# Side-chain changes in a minibinder for a Pedobacter HPt domain

A phenylalanine lies among leucine, valine and isoleucine side chains at a mostly helical site on the target, an HPt domain-containing protein from Pedobacter.

Target sequence, possibly one domain of the protein: MKEQPEFKLINLSYMQEISLGDLEYEKKVTTLFIEIIPENLVDLETYFELKSFENLKKTLHHMQSSISIMGLDDKLSKYMDFEAYENANEKEIKEKMDFITTICIQAIAEAKDYLKNLG

Starting binder, 81 residues: MSRREEYERLRREFKEARRELERLRRRYPEIYRRLVPRYPFFPGDEPDPDNFSRESYFRAFLQARQLRSMIRRIREAARAA

The two are predicted to dock like this:
């Protein structure tokens, strides 16, 4: 049913605005979000472990579209800032990555719920 | 159509849409500036023809629709003025 309570993390207003009522577009975007974000999170952990902070920044940059289309900017925009990672120590970087991971895992659960309701 | 073929079509659509959006930005700068905050990211990178992946396909897919939506809204706002 399309009448649902507001999600805690994702905000579908932007995606729905650009979809212009195209439910197949909405399904495809949501499906791709669910599939791609876990891969990005694995990449962040891998690059952190390897101390490859340039690749970590690239991964964050590539996630930006996915974060924005699902309305997560309110929660994550300052954690996606490349400059904050250049001067941060490893503890600060890990804390930011853990927060991103926590938010994204919950957002994926909400996205799956949304996709199920789209039929 | 294969995903690679769809990706190449999306690349062409992205380039065409970006050129039109630049034309509209120059012609209607105040409308463009008013509408930019509604699009939380602005397409910076062209989809890479040599780096086809699920992620680059997704980004191209998102960006093409966002550019078309922004073009449509600028044109609507210009007519309503």
């Amino acid at each position: 049913m399309k009448e649902q309570p507001e999600f805690k993390l994702i905000n579908l207003s932007y995606m729905q605005e650009i979809s212009l009522g195209d439910l197949e577009y909405e399904k495809k975007v949501t499906t791709l979000f669910i599939e791609i974000i876990p891969e990005n999170l694995v990449d962040l952990e891998t690059y952190f472990e390897l101390k490859s902070f340039e690749n970590l920044k690239k991964t964050l940059h590539h996630m930006q579209s996915s974060i924005s289309i699902m309305g997560l900017d309110d929660k994550l925009s300052k954690y996606m800032d490349f400059e904050a990672y250049e001067n941060a120590n490893e503890k600060e970087i890990k804390e930011k990555m853990d927060f991103i991971t926590t938010i994204c895992i919950q957002a994926i659960a909400e996205a799956k719920d949304y996709l199920k309701n789209l039929g | 159509m294969s995903r690679r073929e769809e990706y190449e079509r999306l690349r062409r659509e992205f380039k065409e849409a970006r050129r039109e959006l630049e034309r509209l930005r120059r012609r209607y700068p105040e409308i463009y500036r008013r509408l930019v905050p509604r699009y939380p990211f602005f397409p910076g990178d062209e989809p890479d023809p040599d780096n086809f992946s699920r992620e680059s396909y997704f980004r191209a897919f998102l960006q093409a629709r966002q550019l078309r939506s922004m073009i449509r809204r600028i044109r609507e706002a210009a007519r309503a003025a």

All structures and outcomes here come from computation rather than measurement. Each design is made from the current lead, initially the starting binder, and compared with it. Residues belong to the binder unless marked as the target's.

## Y39->F and F58->I

Problem: Do Y39->F and F58->I make this a better binder?

Solution: No, a worse one is predicted, with no reliable placement on the target. Loop residue Y39 rests against target Y14, while F58 in helix 3 covers target V29, L32, F33, I36 and S66. Isoleucine may underfill that largely hydrophobic patch, though either change could be responsible.

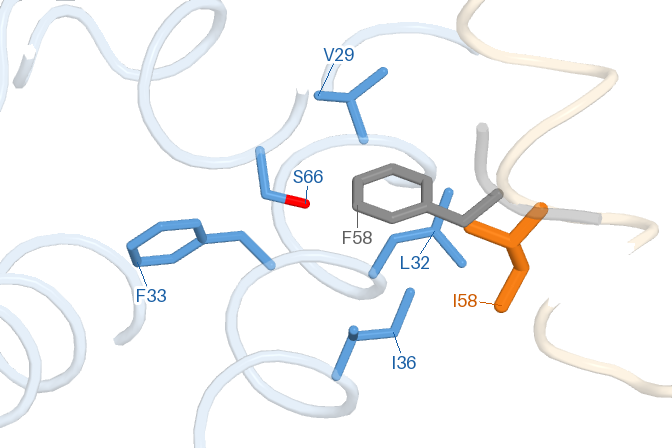
F58->I beside target V29, L32, F33 and I36, with the old side chain gray, the new one orange and target residues blue. The close-ups each come from a single predicted structure, whose polar contacts are dashed; some don't hold up in repeat predictions, and the text doesn't count them.

## Y57->V

Problem: Y57->V: good idea or bad idea for binding?

Solution: Bad idea; predicted binding drops. Y57 in helix 3 lies against target K28 and hydrogen-bonds to it. Valine lacks the hydroxyl and probably the reach, although its placement is uncertain.

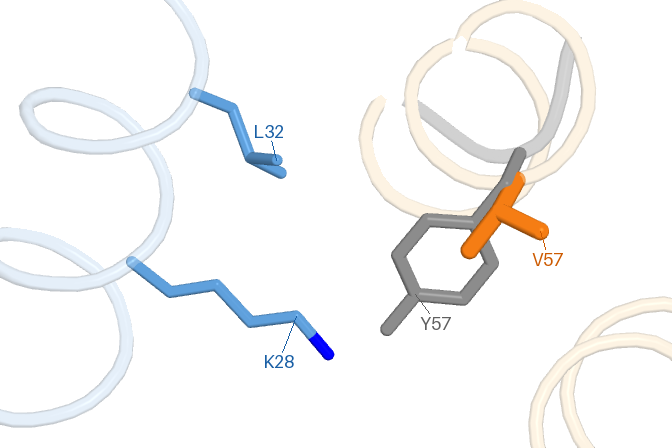
Y57->V beside target K28 and L32.

## Y39->I and F61->Y

Problem: Quick check on Y39->I and F61->Y: gain, loss, or wash?

Solution: A predicted loss, without a dependable bound structure. The loop gives up the ring touching target Y14, and helix 3 adds a hydroxyl where F61 meets target Y25, K28 and V29. Either could disturb packing.

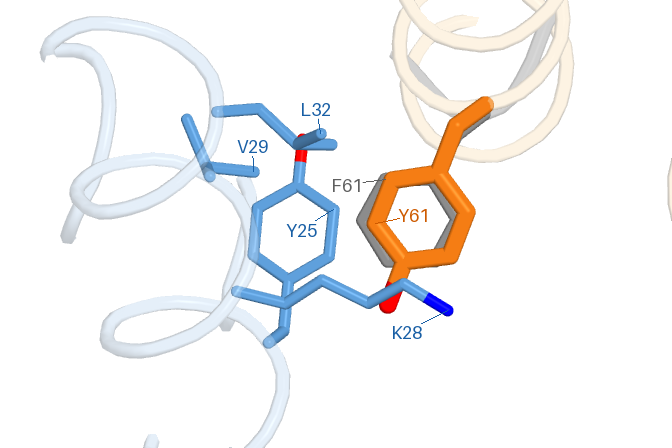
F61->Y among target Y25, K28, V29 and L32.

## E6->D

Problem: Can I order E6->D without worrying about losing binding?

Solution: Yes, binding is expected to hold steady. The shorter acid in helix 1 keeps the salt bridge to target K28, suggesting that charge matters more than length. P40 loses contact with target S68. The current lead retains E6.

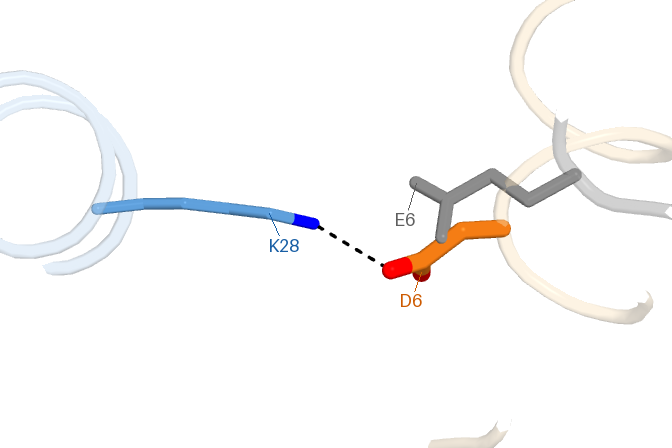
E6->D beside target K28.

## P40->W and L62->W

Problem: Do P40->W and L62->W improve the binder?

Solution: No, it is predicted to be worse. Loop residue P40 touches target Y14 and S68, and L62 in helix 3 fits against target V29, S65 and I69. Tryptophan may be too bulky at either spot, but no trustworthy complex emerges to show it.

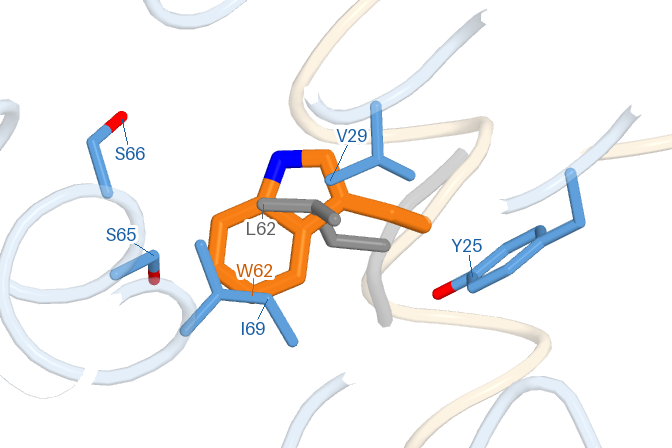
L62->W near target V29, S65 and I69.

## R38->F and R59->E

Problem: Is R38->F with R59->E a good idea or a bad one?

Solution: A bad one; modelled binding falls and the docking becomes uncertain. R38 in helix 2 only grazes target Y14 and E17, as R59 in helix 3 does target H62 and S65. Such light contacts do not explain the drop.

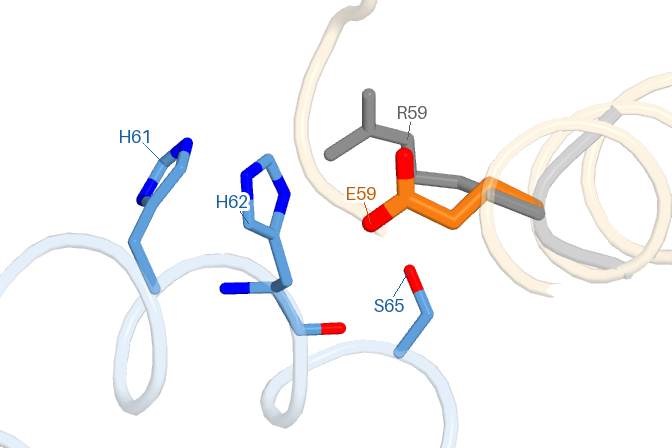
R59->E near target H61, H62 and S65.

## Y28->N and Q66->F

Problem: Y28->N plus Q66->F: gain, loss, or wash?

Solution: A computed loss, with no convincing bound arrangement. Loop residue Y28 has no lasting target contact, whereas Q66 in helix 3 touches target Y14 and I18 and hydrogen-bonds to that tyrosine. Phenylalanine cannot supply this bond, which may contribute.

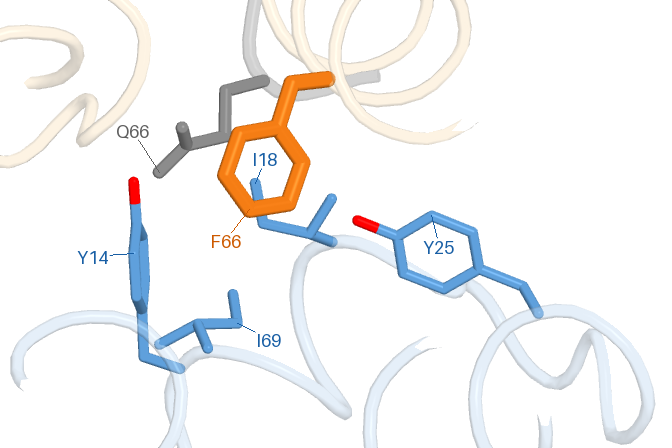
Q66->F near target Y14, I18, Y25 and I69.

## L62->I

Problem: Can I order L62->I without risking binding?

Solution: Yes, binding is predicted to improve, and this becomes the current lead. Isoleucine stays against target S65 and I69 but leaves target V29. Elsewhere, F42 meets target H61, and P40 parts from target Y14 and S68. Branching nearer the backbone may fit better, though the contacts give no clear reason.

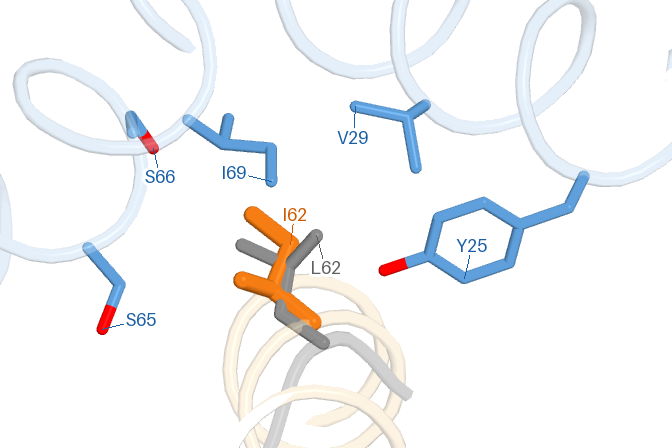
L62->I near target V29, S65 and I69.

## R59->Q and R65->E

Problem: Do R59->Q and R65->E make a better binder?

Solution: No, a far worse one is predicted, and it cannot be placed reliably. In the current lead, R59 leans on target H62. R65, also in helix 3, lies along target I18 and Y25, hydrogen-bonds to the backbone of target S19 and forms a salt bridge with target D22. Glutamate would plausibly repel that aspartate, but its effect is not isolated.

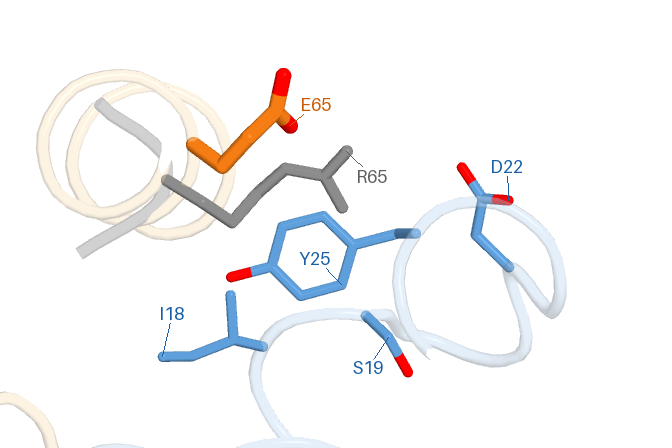
R65->E among target I18, S19, D22 and Y25.

## E55->D and R73->E

Problem: E55->D with R73->E: good idea or bad?

Solution: Good idea; predicted affinity rises sharply, and both helix 3 changes enter the current lead. D55 keeps the hydrogen bond to target N40 and adds packing against target I36, so the shorter acid may sit more snugly. R73 only brushes target E17, and E73 has no stable contact.

Elsewhere, R38 gains a backbone hydrogen bond to target Y14 and a salt bridge with target E17, while F42 trades target H61 for S68. Neither change can take sole credit.

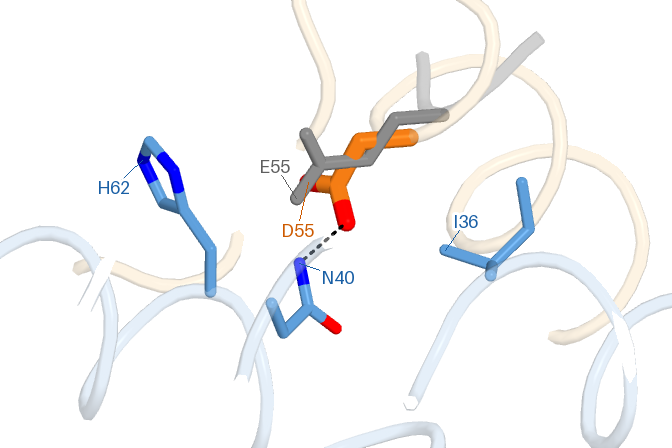
E55->D near target I36, N40 and H62.

## D55->L and R59->S

Problem: Quick check on D55->L and R59->S: gain, loss, or wash?

Solution: A large predicted loss. L55 touches target N40 and H62 but gives up the hydrogen bond and the contact with target I36. S59 scarcely reaches target H62, where R59 packs, and loop residue D45 loses contacts with target H61, H62 and S65. Together the changes seem to unravel a polar network.

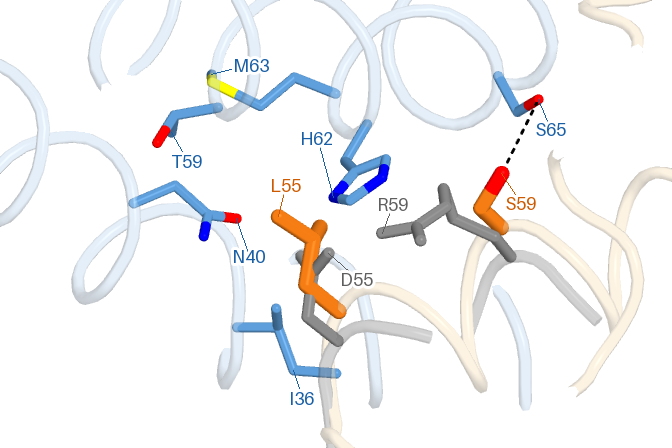
D55->L and R59->S near target I36, N40, H62 and S65.

## F58->I

Problem: Can I order F58->I alone without losing binding?

Solution: No, binding is expected to drop steeply. Isoleucine still touches target L32 and I36 but misses target V29, F33 and S66, and F42 and D45 also lose packing. New hydrogen bonds from D45 to target H61 and from D55 to target H62 do not compensate. The patch appears to need the broad ring.

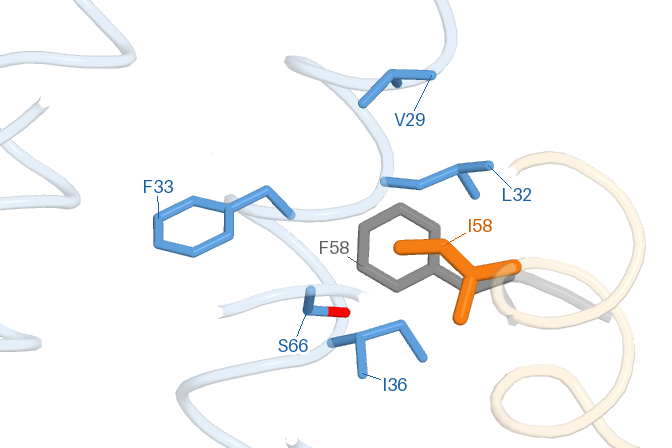
F58->I among target V29, L32, F33, I36 and S66.

## E6->H and Q66->N

Problem: Do E6->H and Q66->N improve the binder?

Solution: No, it is predicted to be much worse, with no credible binding geometry. Histidine removes the acid paired with target K28, and asparagine may be too short to keep glutamine's hydrogen bond and packing with target Y14. Their effects cannot be separated.

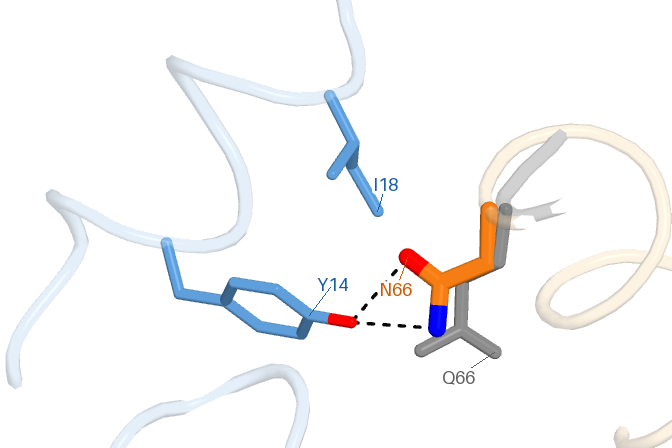
Q66->N beside target Y14 and I18.

## F14->I and F41->G

Problem: F14->I with F41->G: good idea or bad?

Solution: Good idea; computed affinity rises, and both join the current lead. Neither position 14 in helix 1 nor 41 in the loop contacts the target steadily, before or after. However, Y39 and P40 regain target Y14, and P40 regains target S68. R38 loses its backbone hydrogen bond, and F42 leaves target Q64 and S65. The benefit may be indirect, through a resettled loop.

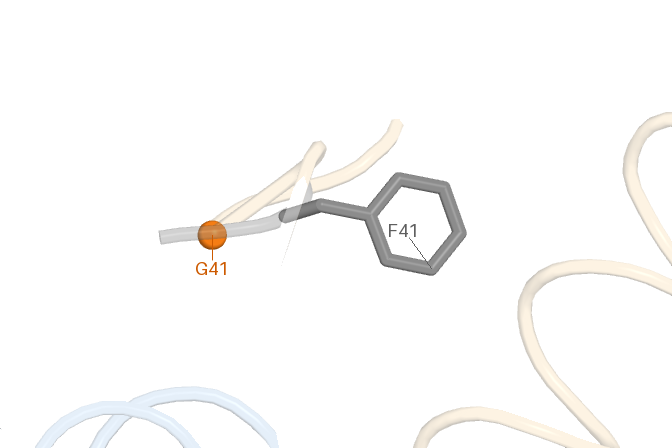
F41->G, with no target residue near enough to draw.

## F58->L and R72->H

Problem: F58->L plus R72->H: gain, loss, or wash?

Solution: A predicted loss. Like isoleucine, leucine keeps only target L32 and I36 from the ring's patch. Farther along helix 3, H72 loses arginine's contact with target L20. Reduced reach may matter at both positions.

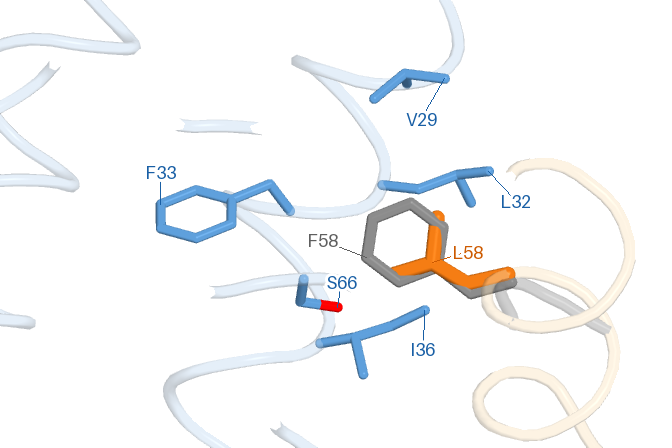
F58->L among target V29, L32, F33, I36 and S66.

## F61->Q

Problem: Can I order F61->Q without worrying about binding?

Solution: No, modelled binding falls sharply. Glutamine keeps target K28 and makes a backbone hydrogen bond with target Y25, but loses the ring's packing against target Y25 and V29. Y57 also lets go of target K28, while R65 adds packing on target D22. The ring probably both covers hydrophobic surface and supports Y57.

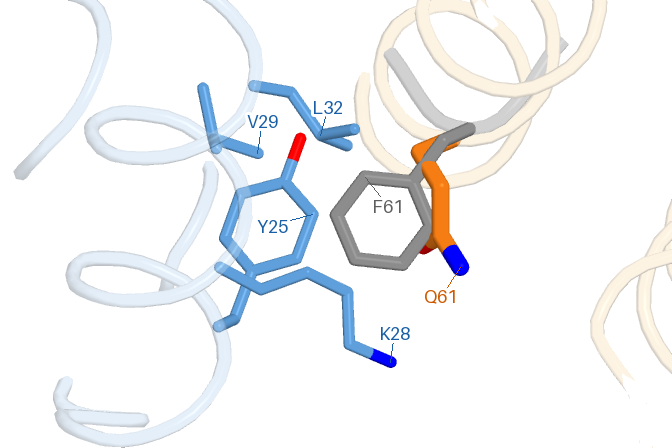
F61->Q among target Y25, K28, V29 and L32.

## What this target wants

The best design carries F14->I, F41->G, E55->D, L62->I and R73->E. It has a confidently modelled interface and is predicted to bind far better than the start.

Final sequence: MSRREEYERLRREIKEARRELERLRRRYPEIYRRLVPRYPGFPGDEPDPDNFSRDSYFRAFIQARQLRSMIREIREAARAA

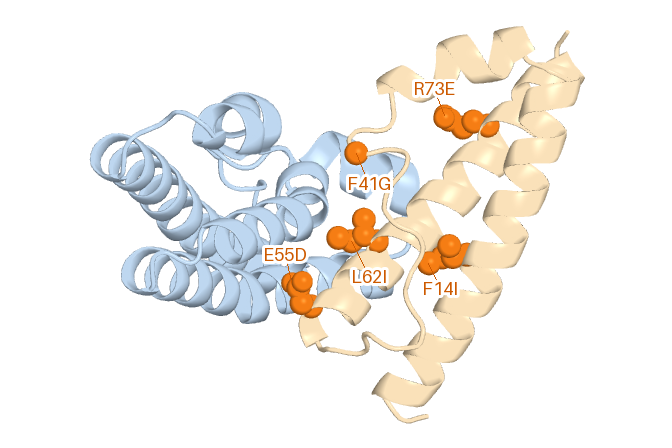
The final complex, with the target pale blue, the binder pale orange and side chains that differ from the start as orange spheres.

The predictions favor an aromatic core on helix 3: F58 across the patch around target F33, F61 against target Y25 and V29, and Y57 on target K28. Beside them, isoleucine is preferred to leucine at 62. Single changes support each of these choices.

Around the core, mostly on evidence from paired changes, they favor matched polar groups: an acid at 6 for target K28, D55 for target N40, R59 for target H62, R65 for target D22 and Q66 for target Y14. E73 arrives in a favorable pair but ends up near the like-charged target E17, so its own value is uncertain.

The predictions argue against replacing the core rings with smaller or polar side chains and, more tentatively, against great bulk at 62, an acid at 65 or hydrophobic replacements at 55 and 66.